Target, a glutaredoxin domain-containing protein from Mesangiospermae: MDKVIMKLASERAVVVFVRSNCGMCHAVTSLLQGELGVNAAVHELDKDPRGRDMERELSRRLGGAAVPAVFVGGSLVGGTNRVMSLHLAGDLVPMLKNAGALWL

Starting antibody Fv, with heavy and light chains each numbered sequentially: VH: QVQLVQSGAEVKKPGASVKVSCKASGYTFTNYGIHWVRQAPGQGLEWVGWINPKRGETFYAQKFRGRVTMTRDTSISTAYMELSRLRSDDTAVYYCARGLGTGDDADDDSQPWGRGTLVTVSS VL: QAVLTQPPSVSGAPGQRVTISCTGSSSNSDSLSFVHWYQQLPGTAPKLLIYENNQRPSGVPDRFSGSKSGTSASLAITGLQAEDEADYYCQSFDNSIDDGVFGGGTQLTVL

Modelled complex:
């Protein structure tokens, strides 16, 4: 399952794993796409037949809620709290630039 | 209909500054990044920088850092690029380009470009 | 300094397949970042053709495709048509110089 997640996470500069009925997922995708100008690949776990197994692995990696799970440049950045903290510290936008996400 | 309309051609002397405008219409201006790309006559493309119109955050290519300033006025959906201390090798067509869609527009993977602004720097 | 090298020109007959290469030459990187491809028709602004290696924007025909492996990327055009005659540029973000480096461009001639 880890290999499947990492393959999906590496296919775009920014990949976000979400659930379609998730308020925190909408908050994070709104920050990335609405405020920061990123075109992210949004992968909905509730619409993937492997979604339960992926959710279990993401929850293990994040140490809590499985979604949202944000990958930048193929590397796990974190969930909601980590992403918001990076943004407030001024670290998120440089990370996105270095991954090539701001080119589009 | 999405459009990026750029200001007209400019002729400048070395040492002067130029400010090129890019007026956006047909979409939510603050939901998309704006790129600036230039092309010297008969040459290839060169990235100048990027601005996030919502927050005004900018990134500039290293080559232009210290000479370029990118701004925007959200009340008129317009982005600006100002290049100072012009020299003859700054002669180029300067393009603005809209980034891909985000938020509620995330399925919009079109990238409209302006028609370009020729800036000529001659002694 | 990282450079993206493209052949200066390629040609093909209508209906044929052509490829355009984009190779990173860098002393400090084993792989290329995500690669984007642009088409520039004569006298016009560039148009995004492929983004992030192999993603095709809506409205771009499926005879255009992209791929990337290591320090090299490729744009493939199948079913070549007269309107494909244009300049083609690759682009990738180079972290070592903080720049969205473009390749030098490839002129495609349709015979």
């Amino acid at each position: 399952m880890d290999k499947v997640i990492m393959k999906l996470a590496s296919e775009r500069a920014v990949v976000v794993f979400v659930r379609s009925n998730c308020g925190m997922c909408h908050a994070v995708t709104s920050l990335l796409q609405g405020e920061l100008g990123v075109n992210a690949a949004v992968h909905e776990l509730d619409k993937d037949p492997r979604g339960r197994d992926m959710e279990r692995e993401l929850s293990r990696r994040l140490g809590g809620a499985a979604v949202p799970a944000v990958f930048v440049g193929g590397s796990l950045v974190g969930g909601t709290n980590r992403v918001m903290s990076l943004h407030l510290a001024g670290d998120l936008v440089p990370m996105l630039k270095n991954a090539g996400a701001l080119w589009l | 209909q999405v459009q990026l309309v750029q200001s007209g051609a400019e002729v400048k002397k070395p040492g002067a500054s130029v400010k090129v405008s890019c007026k956006a219409s047909g979409y939510t201006f603050t939901n998309y990044g704006i790129h600036w790309v230039r092309q010297a006559p008969g040459q290839g493309l060169e990235w100048v920088g990027w601005i996030n119109p919502k927050r005004g955050e900018t990134f500039y290519a290293q080559k232009f850092r210290g000479r370029v300033t990118m701004t925007r006025d959200t009340s008129i959906s317009t982005a600006y690029m100002e290049l100072s201390r012009l020299r003859s090798d700054d002669t180029a067509v300067y393009y603005c380009a809209r980034g891909l869609g985000t938020g509620d527009d995330a399925d919009d993977d079109s990238q409209p470009w302006g028609r370009g602004t020729l800036v000529t720097v001659s002694s | 300094q990282a450079v993206l090298t493209q052949p200066p020109s390629v040609s093909g007959a209508p209906g044929q397949r052509v490829t355009i290469s984009c190779t990173g030459s860098s002393s400090n990187s084993d792989s290329l970042s995500f690669v984007h491809w642009y088409q520039q028709l004569p006298g016009t602004a560039p148009k995004l053709l492929i983004y992030e290696n192999n993603q095709r924007p809506s409205g771009v025909p499926d005879r255009f495709s992209g791929s990337k492996s290591g320090t090299s990327a490729s744009l493939a055009i199948t079913g070549l048509q007269a309107e494909d005659e244009a300049d083609y540029y690759c682009q990738s973000f180079d972290n070592s110089i903080d720049d969205g480096v473009f390749g030098g461009g490839t002129q495609l001639t349709v015979l």

All structures and binding outcomes here were computed rather than measured.

## Round 1

The mutations were heavy N to Y at position 52 and light Q to D at position 55. Heavy N52 had grazed target E35 and L36, while light Q55 rested against target R12. Predicted affinity fell sharply from the starting baseline. No reliable pose emerged to show whether the bulky ring or the shorter, charged aspartate was responsible.

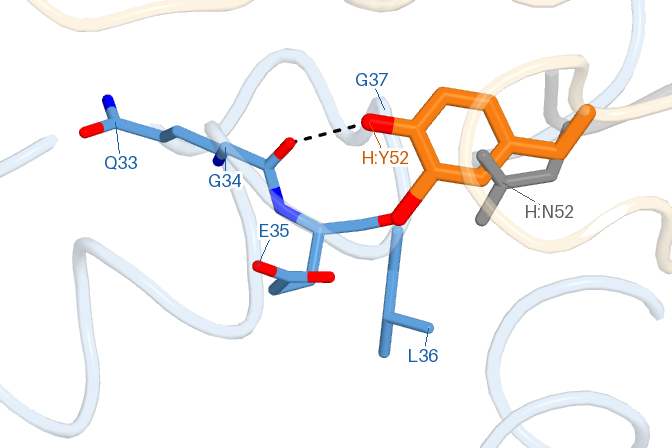
Heavy N to Y at position 52 near target E35 and L36, with the old side chain gray, the new one orange and target residues blue. Only one of the repeated predictions is pictured each time, with dashes for its possible hydrogen bonds; some don't hold up in repeat predictions, and the text doesn't count them.

## Round 2

Heavy F to Q at position 59 was paired with light F to H at position 34. The heavy ring had lain against target K97 and L102, the light ring against target E11, R12 and A13. The variant was predicted to bind far worse and could not be placed with confidence. Making both rings polar may have cost hydrophobic packing.

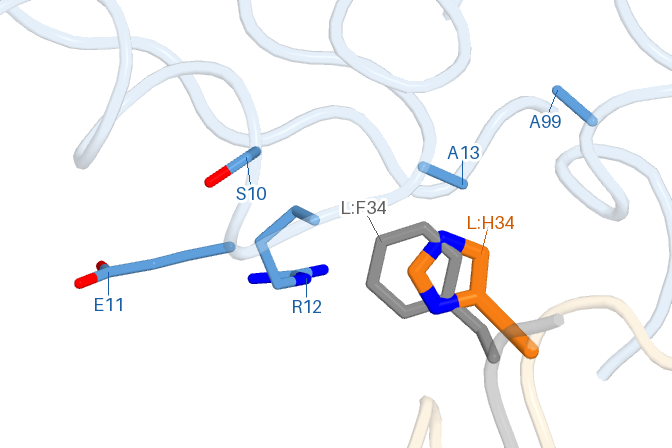
Light F to H at position 34, beside target E11, R12 and A13.

## Round 3

This round combined heavy T to V at position 102 with light H to A at position 36. The old residues had contacted target G37 and L104, respectively. Computed binding went down steeply, leaving the pose uncertain. Valine is about the size of threonine, so removing the histidine ring was perhaps the greater disturbance.

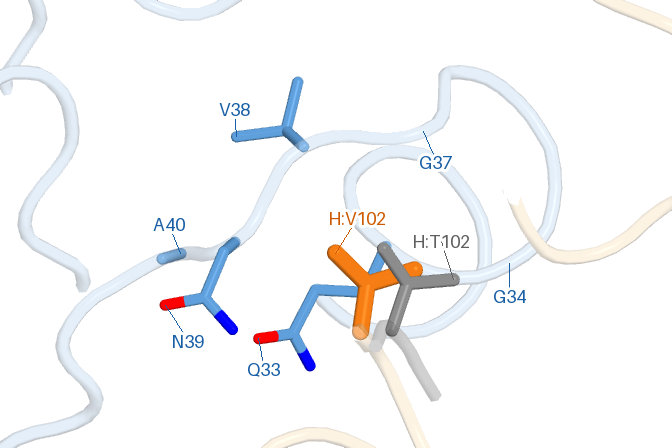
Heavy T to V at position 102, overlaid on the baseline pose near target G37 and N39.

## Round 4

Heavy G to A at position 33 came with light E to D at position 52. The glycine had no stable target contact. Light E52 had touched target R12, A13 and L104, forming a salt bridge with R12 and a hydrogen bond to the A13 backbone. The pair was expected to reduce affinity greatly. No dependable pose was found, but aspartate, one carbon shorter, may have failed to reach both partners.

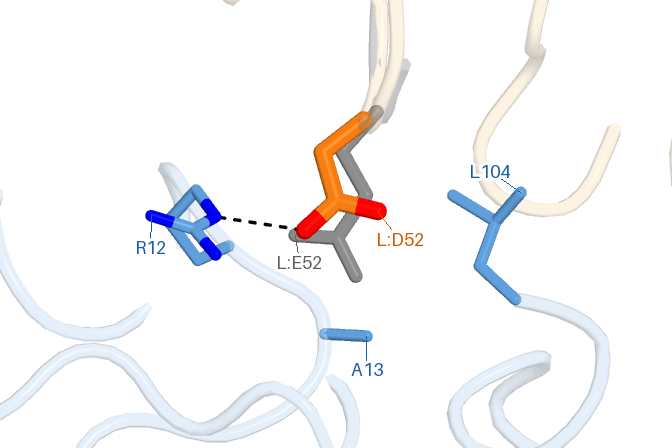
Light E to D at position 52, with target R12, A13 and L104.

## Round 5

The heavy chain received T to P at position 102 and Q to M at position 111. The threonine had sat against target G37, and the glutamine had brushed target L104. Predicted affinity was about unchanged, and the baseline stayed. Proline met target Q33 and methionine settled against target L104, but heavy A106 lost its backbone hydrogen bond to target N39. The gains and losses plausibly cancelled.

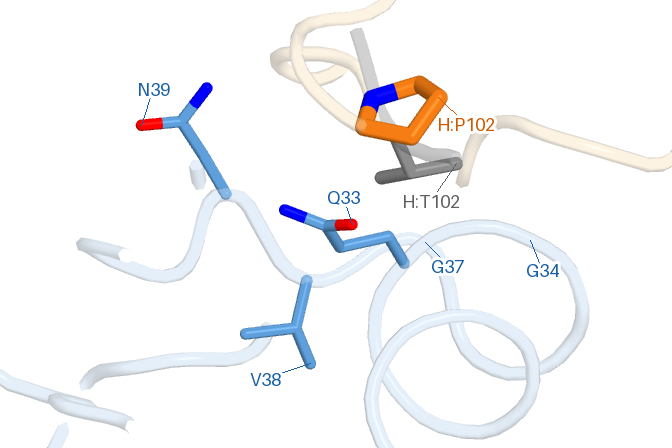
Heavy T to P at position 102, near target Q33, G37 and N39.

## Round 6

Heavy R to T at position 55 replaced the salt-bridge partner of target E35, and light F to D at position 34 replaced the ring lying on target E11, R12 and A13. Computed binding went far down, with no trustworthy pose. The missing salt bridge, the missing ring or a new negative charge near target E11 could each have contributed.

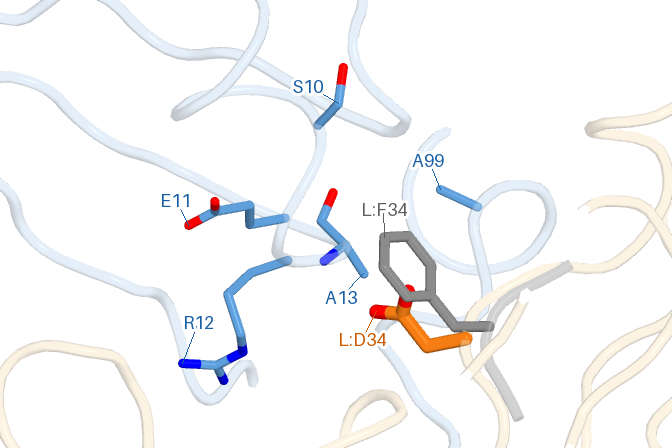
Light F to D at position 34, overlaid on the baseline pose beside target E11, R12 and A13.

## Round 7

The same residues, facing target E35 and the E11 to A13 stretch, were changed again: heavy R to Q at position 55 and light F to Y at position 34. This design was predicted to bind much worse, and its pose was unresolved. Tyrosine kept the ring, suggesting that its hydroxyl fitted poorly, that the arginine mattered, or both.

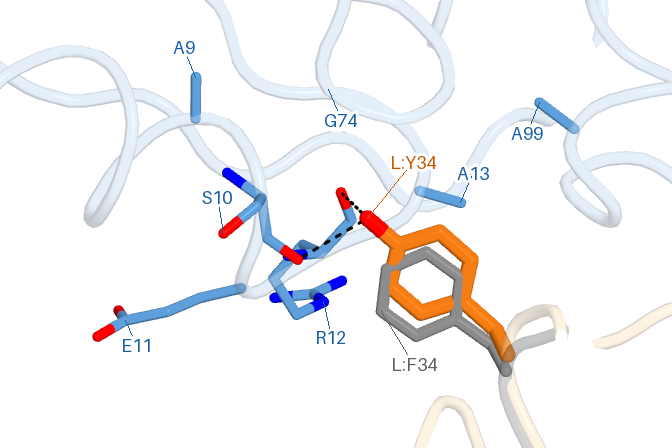
Light F to Y at position 34, with target E11, R12 and A13.

## Round 8

Two heavy asparagines were mutated, N to S at position 31 and N to L at position 52. The first had no lasting target contact, and the second only skimmed target E35 and L36. Predicted affinity rose, and this became the baseline.

Heavy S31 lay against target G34 and hydrogen-bonded to its backbone, while its own backbone bonded to that of target G37. Heavy L52 packed against target L36 and V93, and heavy R55 reached target H87. In exchange, heavy K54, G101 and T102 lost contacts with target G34, N39 and G37, respectively. Leucine probably suited the hydrophobic patch and serine the exposed backbone, though neither was tested alone.

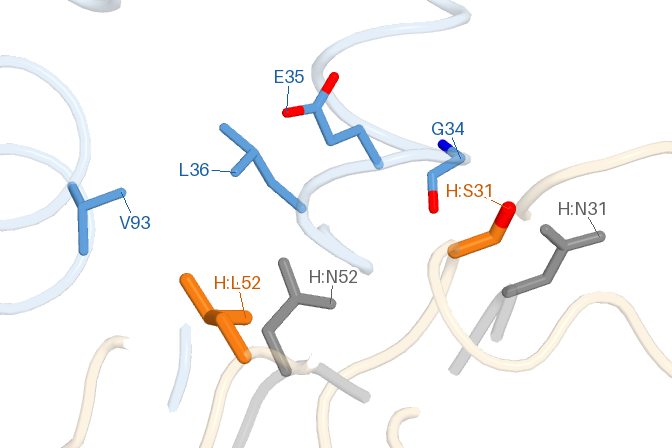
Heavy N to S at position 31 and N to L at position 52, with target G34, E35, L36 and V93.

## Round 9

Next came heavy S to F at position 31 and heavy R to H at position 55. The serine had bonded to the target backbone at G34 and G37, and the arginine had leaned on target H87. The variant was predicted to bind worse. Phenylalanine touched target G34 without either hydrogen bond, histidine bonded to target E35, and light Y51 lost contact with target L104. The new contacts apparently did not make up for the old.

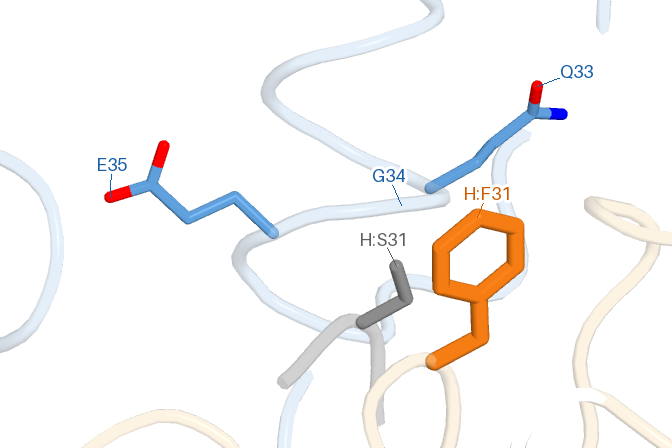
Heavy S to F at position 31, beside target Q33, G34 and E35.

## Round 10

The light chain took Y to W at position 51, in the framework, and F to W at position 93, in CDR-L3. The tyrosine had contacted target L104, and the phenylalanine target K97 and W103. Computed binding went up, and both mutations were carried forward.

Light W51 spread across target R12, N39 and L104. Light W93 kept the earlier partners, added target G100 and hydrogen-bonded to the backbone of target K97. Tryptophan offers a broader face and a ring NH donor, which likely helped at one or both sites.

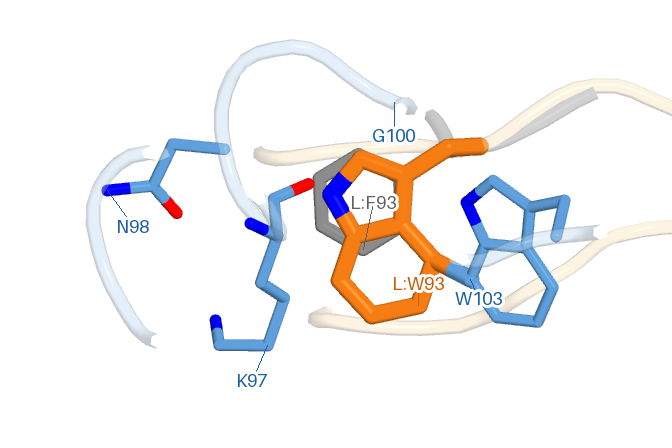
Light F to W at position 93, among target K97, N98, G100 and W103.

## Round 11

Heavy W to Y at position 50, T to I at position 58 and L to H at position 100 were combined with light I to L at position 97. Heavy W50 had touched target L102, and heavy L100 target N39 and L104; the other two had no persistent contact. The set was expected to enhance affinity and became the baseline.

Heavy Y50 stayed on target L102, and heavy H100 hydrogen-bonded to target N39. Heavy H35 gained a bond to the backbone of target W103, and heavy G103 paired backbone to backbone with target Q33. Heavy I58 and light L97 made no regular contact. Better polar matching was a plausible cause, but no single mutation could be credited.

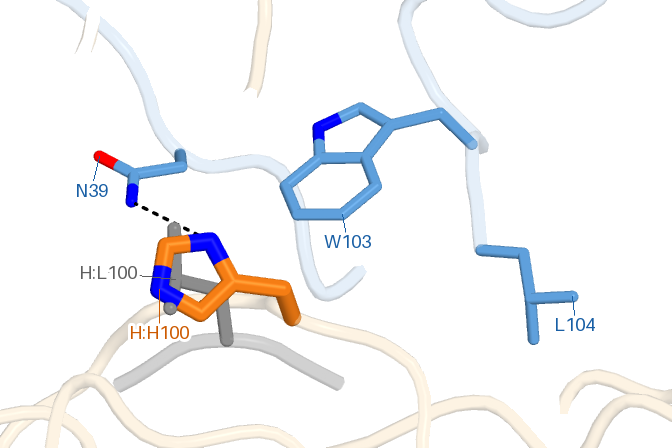
Heavy L to H at position 100, with target N39, W103 and L104.

## Round 12

Heavy L to M at position 52 and light Q to Y at position 55 altered residues resting on target V93 and R12, respectively. Predicted affinity fell a long way. Methionine contacted target L36 and L102 instead of V93, tyrosine stayed on target R12, and heavy H100 added packing against target N39. Branched leucine may have fitted better, but the contacts did not explain so large a drop.

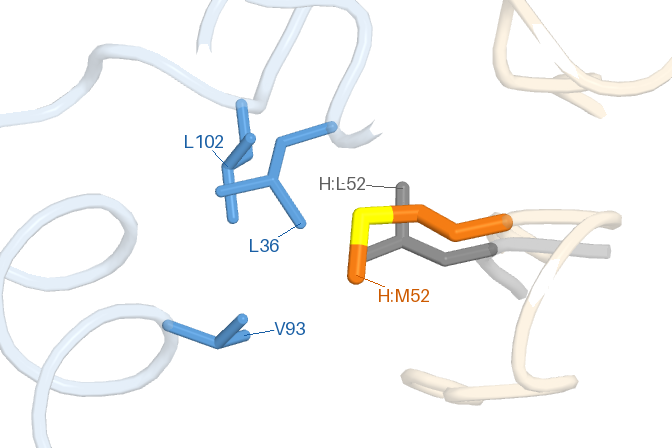
Heavy L to M at position 52, near target L36, V93 and L102.

## Round 13

Heavy D to A at position 109 accompanied light D to G at position 30, W to Y at position 51 and W to Y at position 93. Neither aspartate had engaged the target steadily. Light W51 had covered target R12 and N39, while light W93 touched target K97 and G100 and bonded to the K97 backbone. Computed binding went down.

Light Y51 hydrogen-bonded to target N39 but left R12. Light Y93 touched target K97, N98 and W103, bonding to N98 instead of the K97 backbone. The other two sites stayed out of contact, so the smaller rings seemed the likelier cause.

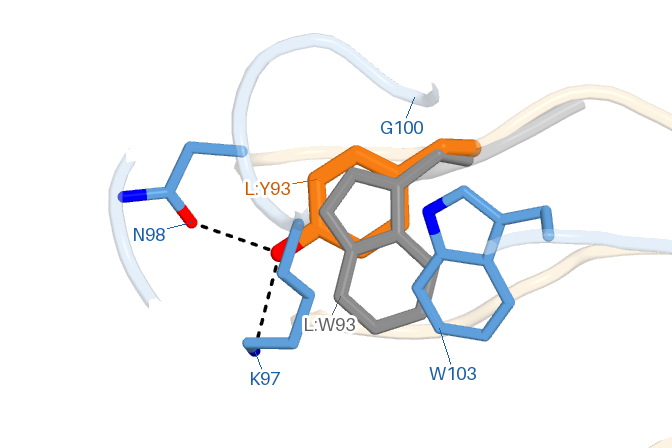
Light W to Y at position 93, with target K97, N98, G100 and W103.

## Round 14

The mutations were heavy F to Y at position 59 and G to E at position 103, plus light N to S at position 95 and D to E at position 98. In that order, the old residues had packed against target V93 and K97, bonded to the Q33 backbone, bonded to the N98 backbone and formed a salt bridge with K97. The combination was expected to reduce affinity.

Heavy Y59 retained only target K97, heavy E103 and light S95 merely grazed their partners, and light E98 lost the salt bridge. Several separate losses probably added up.

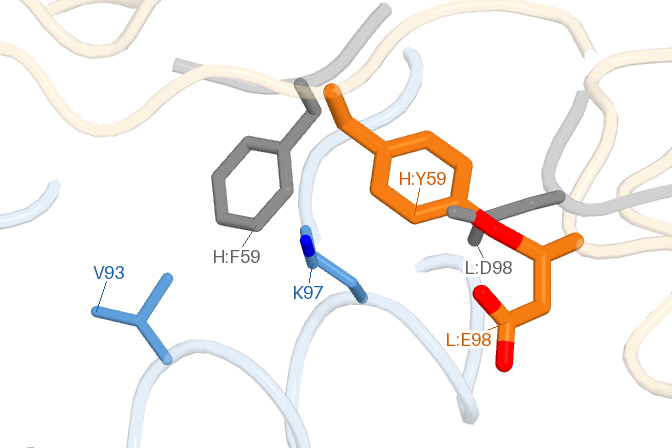
Heavy F to Y at position 59 and light D to E at position 98, beside target V93 and K97.

## Round 15

Light S to T at position 33 was tried with light E to D at position 52. The serine had brushed target A99 and G100, while the glutamate held target R12 and the A13 backbone. The design was predicted to bind far worse, with no reliable pose. As in round 4, the shortened acid was a reasonable suspect.

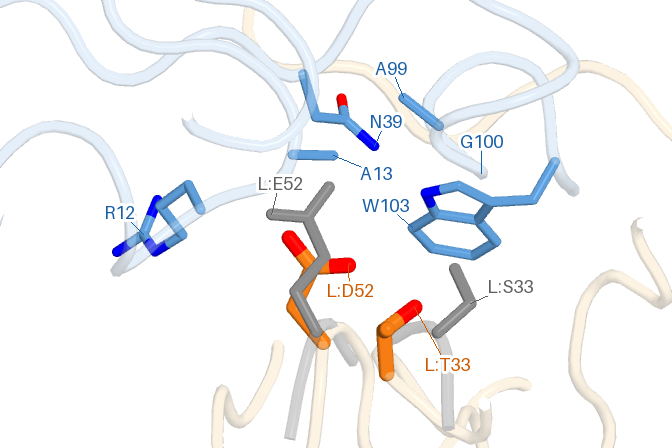
Light E to D at position 52 and S to T at position 33, with target R12, A13, A99 and G100.

## Round 16

Heavy T to H at position 102 joined light E to D at position 52. The threonine had lightly touched target Q33, V38 and N39, and the glutamate had bridged target R12 and A13. Predicted affinity fell steeply, and the pose was uncertain. The same aspartate had now given this result alongside three different mutations, suggesting that glutamate's reach mattered beyond its charge.

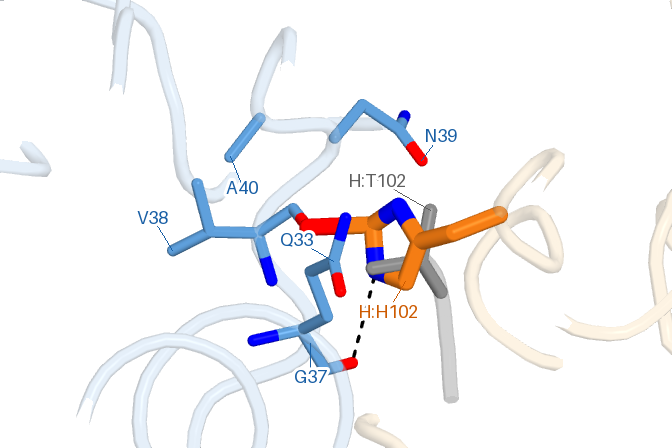
Heavy T to H at position 102, near target Q33, V38 and N39.

## Round 17

Heavy G to L at position 99 was paired with light H to T at position 36. The glycine had no consistent contact, and the histidine had lain against target W103. Computed binding went down.

Leucine reached target G37, L102 and W103, and threonine bonded to the backbone of target L104. Hydrogen bonds appeared elsewhere to target G37, N39 and W103, but heavy H35 and G103 lost theirs to the target backbone at W103 and Q33. The added bulk may have shifted an already close fit.

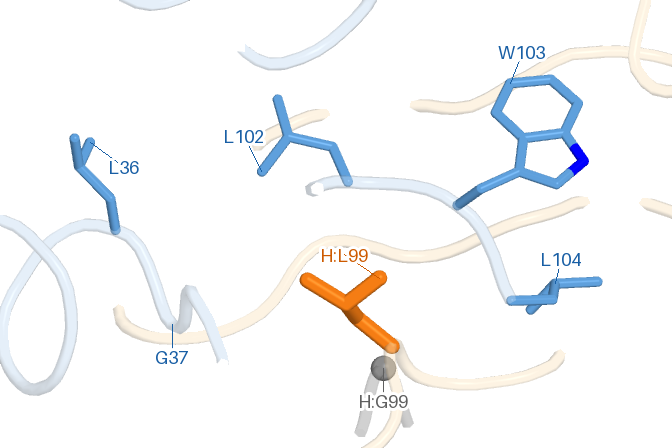
Heavy G to L at position 99, among target G37, L102 and W103.

## Round 18

The heavy chain received F to E at position 59 and A to F at position 97. Heavy F59 had covered target V93 and K97, and the alanine had no stable contact. The pair was expected to reduce affinity substantially.

Glutamate formed a salt bridge with target K97 but left V93. Heavy F97 met target W103, as did light Y38, Q91 and F102. Meanwhile, heavy H35 lost target L104 and heavy G103 lost its bond to target Q33. Lost hydrophobic cover or rearrangement around target W103 may have outweighed the gains.

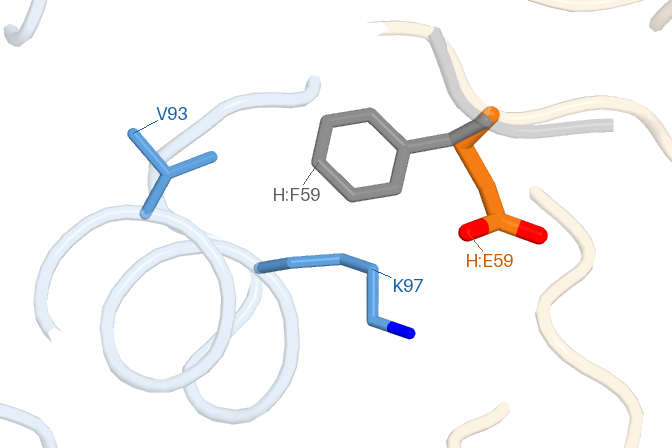
Heavy F to E at position 59, beside target V93 and K97.

## Final design

The best design came from round 11: VH: QVQLVQSGAEVKKPGASVKVSCKASGYTFTSYGIHWVRQAPGQGLEWVGYILPKRGEIFYAQKFRGRVTMTRDTSISTAYMELSRLRSDDTAVYYCARGHGTGDDADDDSQPWGRGTLVTVSS VL: QAVLTQPPSVSGAPGQRVTISCTGSSSNSDSLSFVHWYQQLPGTAPKLLIWENNQRPSGVPDRFSGSKSGTSASLAITGLQAEDEADYYCQSWDNSLDDGVFGGGTQLTVL

It was predicted to bind far better than the start, with a confidently modelled interface. It carried the new residues heavy S31, Y50, L52, I58 and H100, and light W51, W93 and L97.

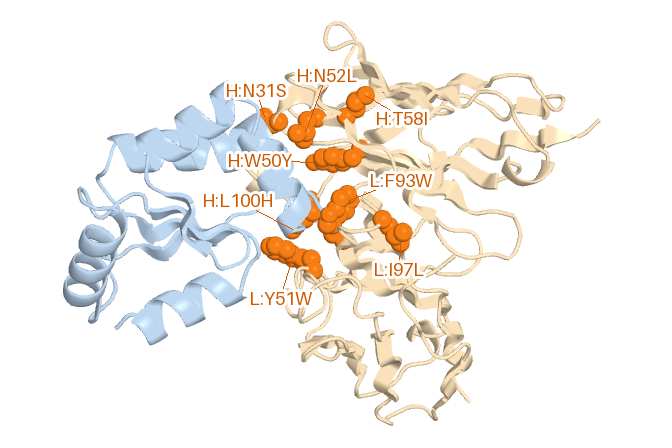
The whole final complex, with the target pale blue, the binder pale orange and side chains that differ from the start as orange spheres.

## What the predictions favored

Mutations always came in groups, so preferences at single positions remained inferences. On the light chain, the predictions favored F34 and W51 as aromatic surfaces around target R12, with E52 long enough to engage both that arginine and the target A13 backbone. Target K97 and N98 were best served by light W93 and N95 as backbone hydrogen-bond partners and light D98 as a short acid.

On the heavy chain, they favored hydrophobic L52 and F59 over target V93, and a ring at position 50 against target L102. Small, polar S31 suited the backbone of target G34, and G103 that of target Q33. Histidines at heavy positions 100 and 35 supplied hydrogen bonds to target N39 and the target W103 backbone.

The predictions disfavored designs that shortened light E52, replaced light F34, H36 or Q55, replaced heavy R55 or F59, or added bulk at heavy positions 31, 97 or 99. Keeping a charge or adding contacts did not ensure better computed binding when existing packing and backbone hydrogen bonds were lost.